# Reading a minibinder interface through its edits

The starting design is a 73-residue minibinder that rests its first and third helices, along with loops at both ends, against a restriction endonuclease type IV Mrr domain-containing protein from Bacteria candidate phyla. The target sequence may be just one domain of that protein. All structures and binding effects here come from computation, not measurement.

Target: MQKVLSEREVRRAIRQWLFRNGWGRNCIEKETREQGVDMQVCHNRYSRYFLIETKGESSSASAKSQRETAFVYSLGQIITRMNVGKARYYYGLGLPASSASIAVRRIPWQVAKKLLLYVFSVDAKGKVKQFRWQDMKLAQSKKPTISLSK

Starting design: GPSPLTREQLEEAFAIFVADLARRNGIEIPDSDLKAAARKARELGPDSNAELFKQFEELLSKYGLSYSDYGKN

Predicted complex (target, then binder):
Amino acid sequence: MQKVLSEREVRRAIRQWLFRNGWGRNCIEKETREQGVDMQVCHNRYSRYFLIETKGESSSASAKSQRETAFVYSLGQIITRMNVGKARYYYGLGLPASSASIAVRRIPWQVAKKLLLYVFSVDAKGKVKQFRWQDMKLAQSKKPTISLSK
Amino acid sequence: GPSPLTREQLEEAFAIFVADLARRNGIEIPDSDLKAAARKARELGPDSNAELFKQFEELLSKYGLSYSDYGKN
Repeated sequence: MQKVLSEREVRRAIRQWLFRNGWGRNCIEKETREQGVDMQVCHNRYSRYFLIETKGESSSASAKSQRETAFVYSLGQIITRMNVGKARYYYGLGLPASSASIAVRRIPWQVAKKLLLYVFSVDAKGKVKQFRWQDMKLAQSKKPTISLSK
Repeated sequence: GPSPLTREQLEEAFAIFVADLARRNGIEIPDSDLKAAARKARELGPDSNAELFKQFEELLSKYGLSYSDYGKN
């Protein structure tokens, strides 16, 4: 049985990636549980924030079909937390790689561009890849089998 | 950096998302229905993202769809 990524493991991997990529080192962050969002970090240099909802995997057979739609669930959660008319916010969905690949192909890139919405993919080894709206646009305008990605 | 997100941008994003969902399932939702859902959400809860989410879910249900249909092939 392959390792099943817990939501906590997904969140930890993404927090580490953010730390290495200029987020969360210099801001005083309150407990994110108080705001109902899984993760909120600020940029080390600029007055900007990243709000990220995360999902883990399930090992049950019934959860397999729900894993395929997990990005929709996390999208609904992050949308309810979006800050209209306030400070500059970036938004993220933190997903296991299998769900992330679905999200990258299915979330219209125009939506991701308008909302400043990113997908963070976490593989079984904890490796994080960030997909931007430009990456989604590329994936959605081509055939799904780009062999060079292997 | 980016400008703050506007309510209009959020409404447009929902309209694009829901129209795309319907199209993937063989359904063309009229633009007037998409605009009406956004208008009703603003009337019922002008600062409520949850109400916006709900009104577009109700629009999908009018066409026999739900947000869960987006993940299907």

On the binder's first helix, A13, F14, I16 and F17 cover a hydrophobic patch formed by target L75, I79, P108, V111 and L115, while binder E12 pairs with target K114. From the third helix, binder N49 hydrogen-bonds to the backbone of target I79 and M82. The binder's N-terminal loop runs along target G85 to R88, and its C-terminal loop reaches target R106.

## A to L at position 50

Does a larger side chain on the third helix matter? The calculation rates the variant about level with the start, which remains the working design. Binder A50 only grazes target T80, and leucine finds no lasting partner.

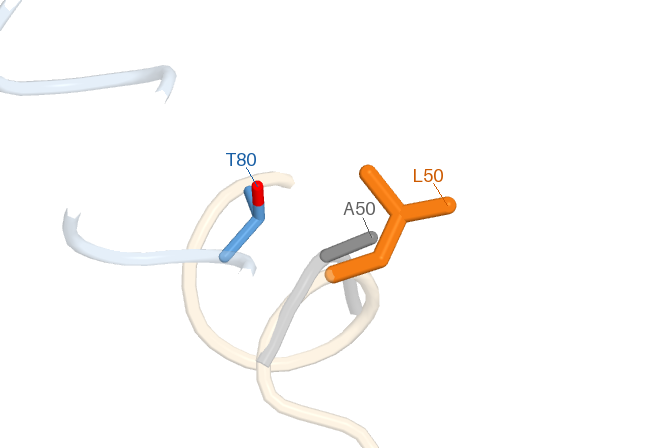
A to L at position 50 near target T80, with the old side chain gray, the new one orange and target residues blue. These views use one predicted model apiece and draw its polar contacts as dashes; only those that persist from model to model count as bonds in the text.

## F to Y at position 14, I to V at position 16

How do two conservative edits on the first helix fare? The variant is far inferior by the score and is dropped. Binder F14 and I16 lie against target I79 and V111, respectively, but the variant cannot be placed reliably. A buried hydroxyl or a shortened side chain could be responsible.

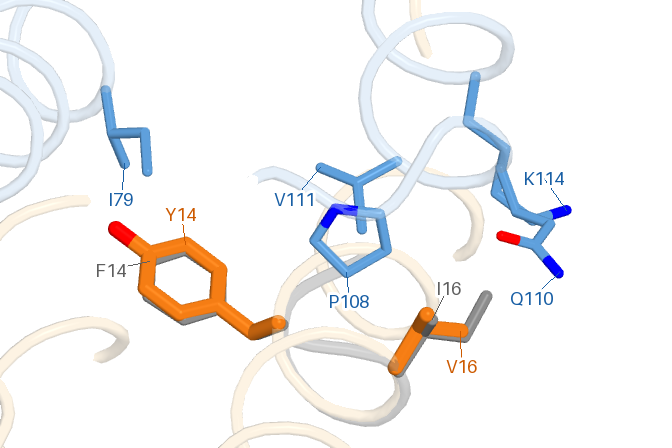
Edits at positions 14 and 16, overlaid on the earlier pose near target I79, P108 and V111.

## L to V at position 5

What follows from shortening this loop residue? The calculation favors valine, which enters the working design. The backbone hydrogen bond to target G85 persists, while the side chain moves from target M82 to L115 and L116. Binder L10 also gains target L115, though binder P2 stops packing against target R88. The smaller residue may help the loop settle against the two leucines.

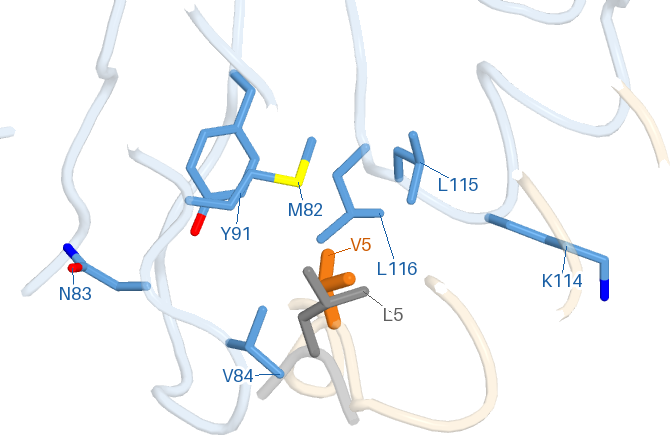
L to V at position 5, among target M82, L115 and L116.

## Q to Y at position 9, G to K at position 71

What if the first helix and the tail both gain bulk? The pair is strongly disfavored by the calculation, and neither edit stays. Tyrosine leans on target K114, which glutamine only brushed, but binder positions 71 and 73 lose their backbone hydrogen bonds to target R106. The tail may need glycine's flexibility, although that edit is not tried alone.

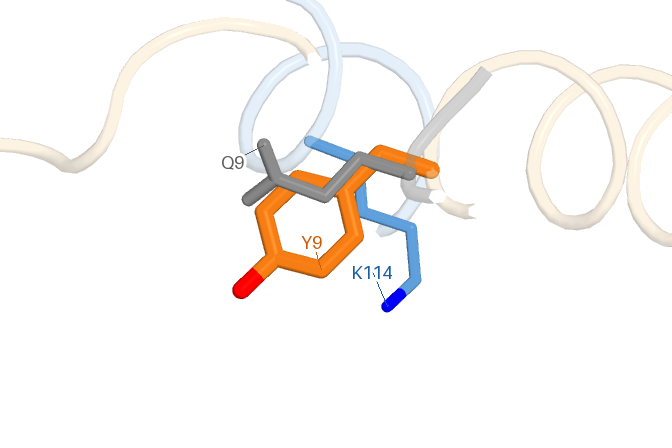
Q to Y at position 9, beside target K114.

## N to H at position 73

Does the last residue's identity count? By the score this is roughly a tie, so asparagine stays. Its backbone hydrogen bond to target R106 gives way to a glancing contact, suggesting that this bond alone contributes little.

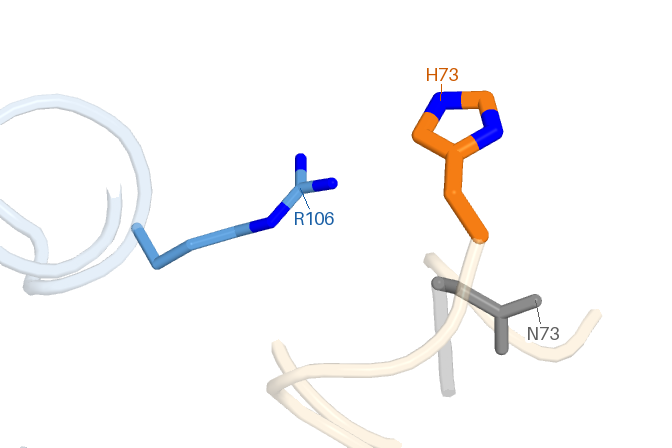
N to H at position 73, beside target R106.

## F to Y at position 53

What does a hydroxyl on this third-helix ring do? Tyrosine is superior by the score and is carried forward. Both rings rest on target G76, where the lack of a side chain leaves room for an aromatic group. The contacts do not explain the gain.

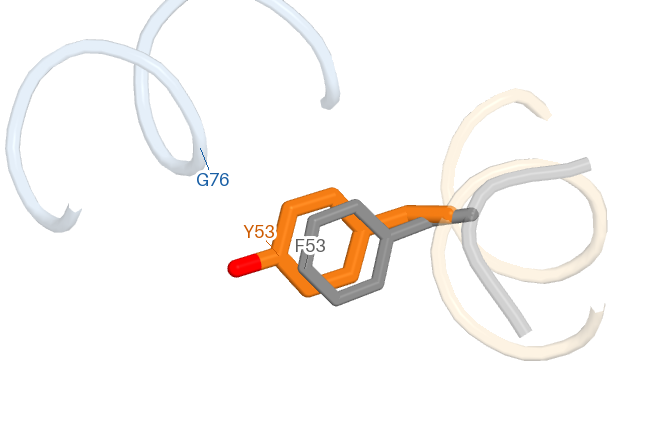
F to Y at position 53, over target G76.

## G to Q at position 1, L to K at position 10

How are two new polar side chains received? The calculation heavily disfavors them, and the working design stands. Binder G1 hardly meets target R48, whereas binder L10 sits against target L115. The variant has no dependable pose; a charge beside that leucine is the likelier, though unproven, cause.

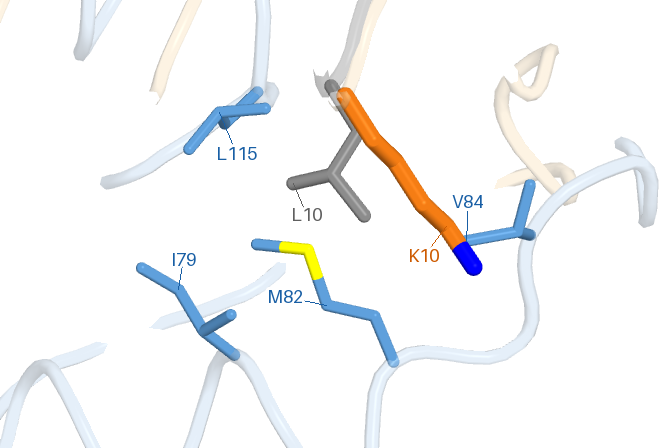
L to K at position 10, overlaid on the earlier pose near target I79, M82, V84 and L115.

## E to K at position 12, A to V at position 13

What comes of reversing a charge and enlarging its neighbor? The result is much inferior by the score and is set aside. No trustworthy pose emerges. Binder E12 forms a salt bridge with target K114, which lysine would be expected to repel. Binder A13 nestles against target V111 and L115, where valine may not fit.

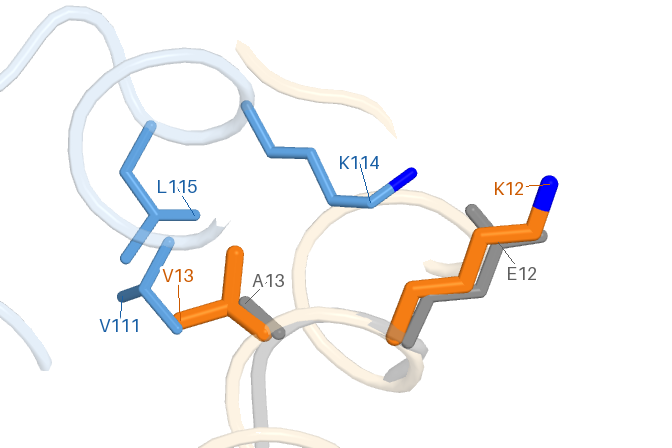
Edits at positions 12 and 13, overlaid on the earlier pose near target V111, K114 and L115.

## S to R at position 3

How does a long, charged residue fare in the N-terminal loop? It is favored by the calculation and joins the working design. Serine only skims target L116, while arginine lies along it and hydrogen-bonds to the backbone of target K113 and K114. Carbonyls near a helix's end are natural partners for arginine. Binder P2 also leaves target L116 for R48 and Y89, and gains a backbone-to-backbone bond with target R88.

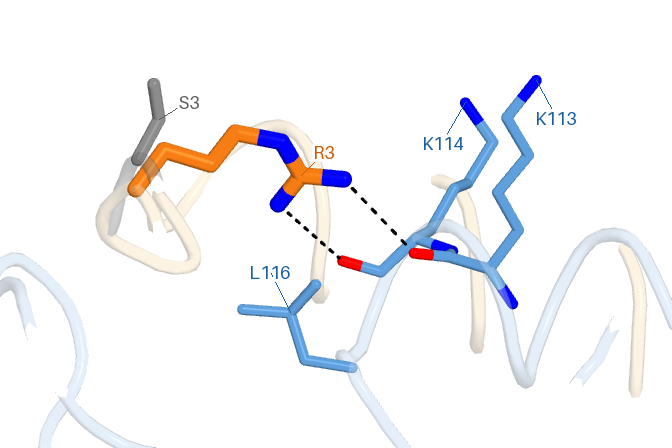
S to R at position 3, with target K113, K114 and L116.

## F to R at position 17

And arginine on the first helix? This variant is far inferior by the score, so phenylalanine remains. Arginine still meets target L75 and adds G76, but probably pays for bringing charge onto a nonpolar surface. Binder P2 also loses its bond to target R88 and its contact with Y89, and binder R3 its bond to target K113.

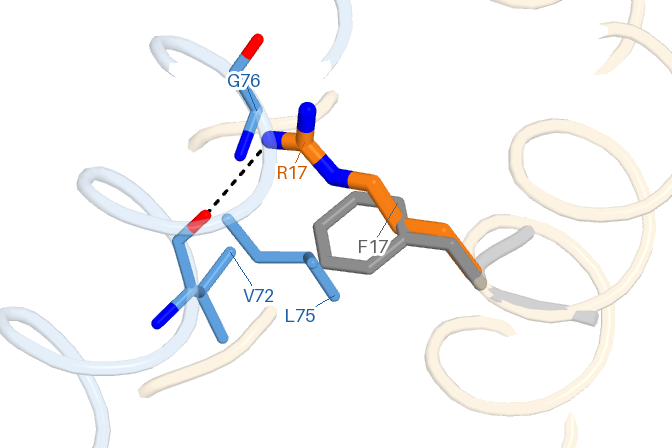
F to R at position 17 near target V72, L75 and G76, with the old binder overlaid on the new pose.

## E to I at position 12, A to K at position 13

Suppose position 12 turns nonpolar and position 13 charged? The calculation strongly disfavors the pair, and it is discarded. The variant's placement is uncertain. Isoleucine cannot form the salt bridge to target K114, and lysine would presumably crowd target V111 and L115. Either edit could account for the loss.

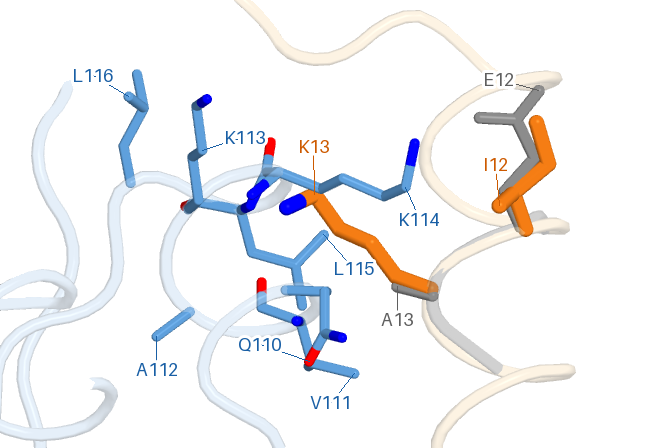
Edits at positions 12 and 13, overlaid on the earlier pose along target Q110 to L116.

## R to L at position 3

What changes with leucine here? It is inferior by the score, and arginine is kept. Leucine cannot hydrogen-bond to the backbone of target K113 and K114, and scarcely reaches L116. Binder P2 also gives up the contacts that arrived with arginine. With serine and leucine both behind, length and a hydrogen-bonding tip appear to matter together.

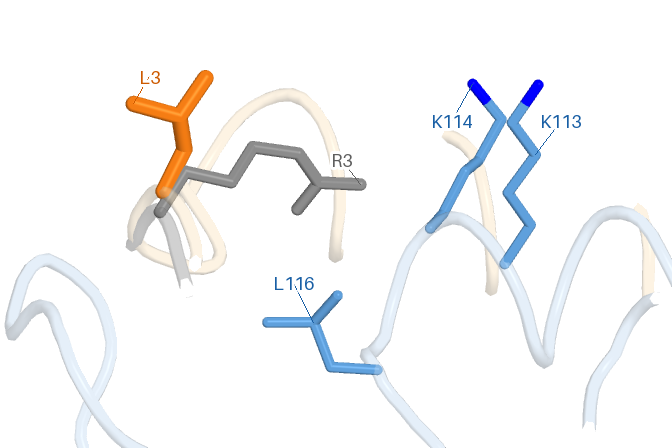
R to L at position 3, with target K113, K114 and L116.

## S to T at position 68, Y to R at position 70

How do two edits in the C-terminal loop play out? The calculation favors the variant, and both enter the working design. Threonine settles against target T69 and Y73, which serine only grazed. Arginine keeps tyrosine's packing on target R106 and the bond from its own backbone, loses the bond to R106's backbone, and trades target F71 for the oppositely charged E68. Binder V5 also gains target M82, and binder F17 gains target F71 and P108. Neither edit can be credited alone.

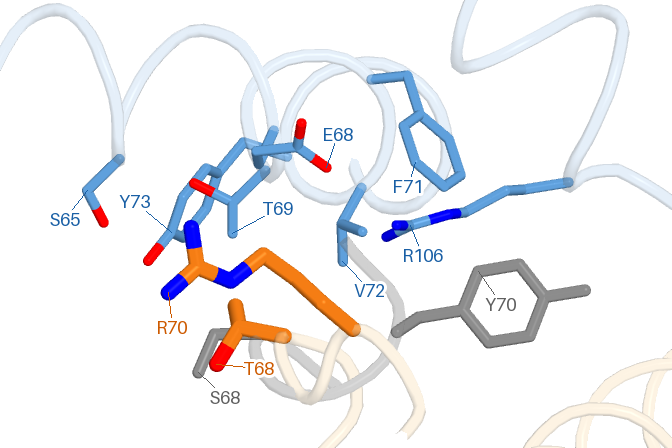
Edits at positions 68 and 70, near target E68, T69, F71, Y73 and R106.

## I to A at position 16

What is the effect of trimming this side chain to a methyl? Alanine is disfavored by the calculation and not adopted. Isoleucine spans target P108, V111 and K114, while alanine hardly reaches V111. Binder Q9 and A13 replace E12 in packing against target K114, but binder F17 loses target P108 and binder R70 its bond to target R106. Nonpolar bulk here seems useful.

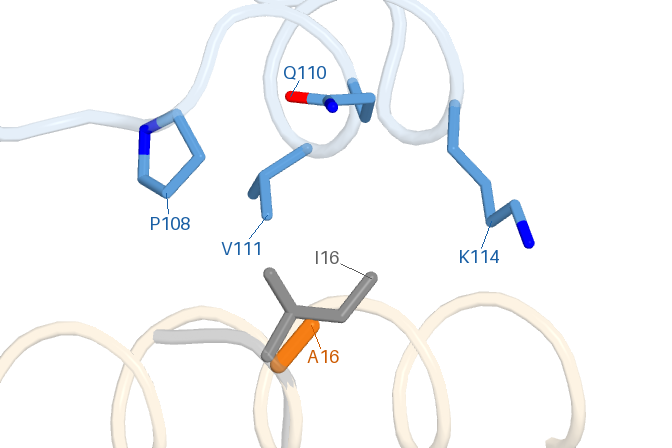
I to A at position 16, with target P108, Q110, V111 and K114.

## D to F at position 20

What happens when a ring replaces this acid? By the score the variant is greatly inferior, so aspartate stays. Phenylalanine keeps target P108 and adds R106, and binder R70 forms a salt bridge with target E68. However, binder P2 loses target Y89, and binder V5 loses target M82 and L116. Aspartate may offset the positive charges of binder R24 and target R106, though the contacts do not establish this.

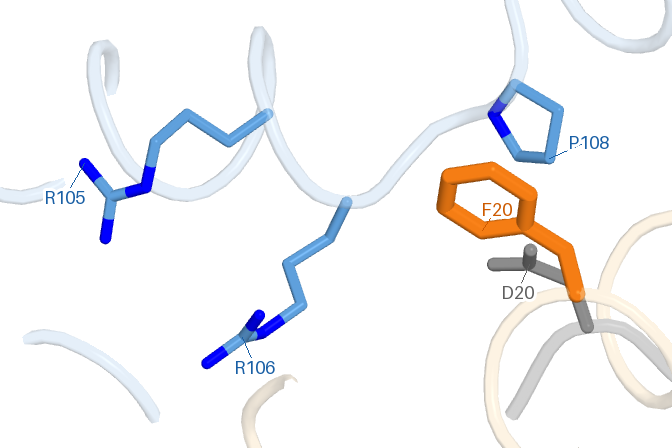
D to F at position 20, with target R105, R106 and P108.

## F to D at position 17

What about an acid replacing a ring? The calculation sharply disfavors it, leaving the working design unchanged. Binder F17 now touches target F71, L75, I107 and P108, and with aspartate no reliable pose is found. Both charges fare poorly here, which points to a need for hydrophobic packing.

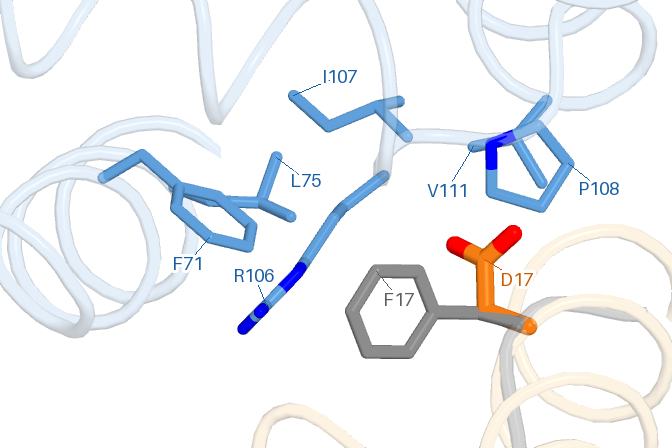
F to D at position 17, overlaid on the earlier pose near target F71, L75, I107 and P108.

## E to G at position 12, Y to F at position 53

How does glycine combine with a return to phenylalanine? The variant is far inferior by the score and is not kept. Position 53 still covers target G76, but the salt bridge to target K114 disappears. Binder V5 loses target M82, and binder R70 loses target R106. Glycine may also loosen the helix, and the earlier comparison at position 53 suggests that both edits share the cost.

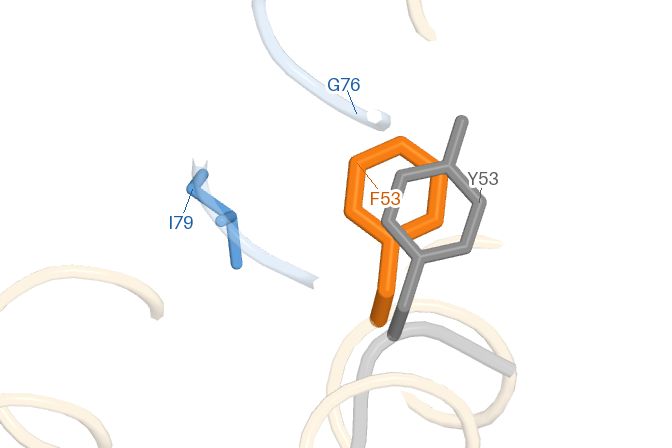
Y to F at position 53, with target G76 and I79.

## The final design and what the target wants

The best design of the series carries R3, V5, Y53, T68 and R70. It is far superior to the start by the score, and its interface is predicted with confidence.

Final design: GPRPVTREQLEEAFAIFVADLARRNGIEIPDSDLKAAARKARELGPDSNAELYKQFEELLSKYGLSYTDRGKN

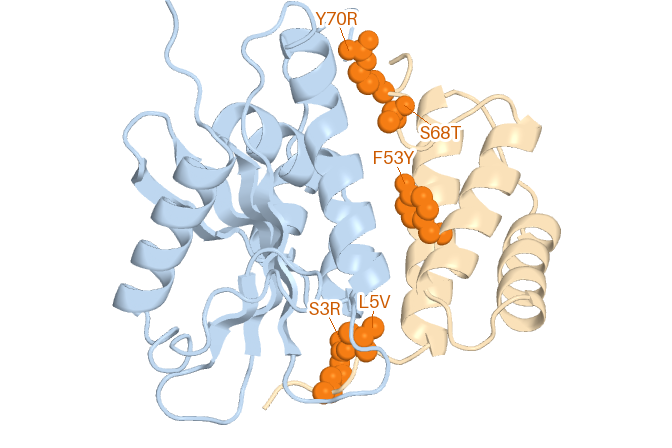
The final complex, with the target pale blue, the binder pale orange and side chains that differ from the start as orange spheres.

The predictions favor a nonpolar face on the binder's first helix, with F17 against target F71, L75, I107 and P108, and I16 over target V111. Paired edits also suggest keeping binder L10, F14, a small A13, and an acidic E12 opposite target K114.

Around that core, they favor binder R3 bonding to the backbone of target K113 and K114, a compact V5 beside target L115 and L116, and Y53 over target G76. Binder T68 and R70 are favored as a pair, near target T69, Y73, E68 and R106. Binder N49 keeps its bonds to the target backbone but is never varied, and the edits at binder positions 50 and 73 make little difference.

The predictions argue against charge at binder position 17, alanine at 16, leucine at 3 and phenylalanine in place of D20, even where the new side chain touches more of the target.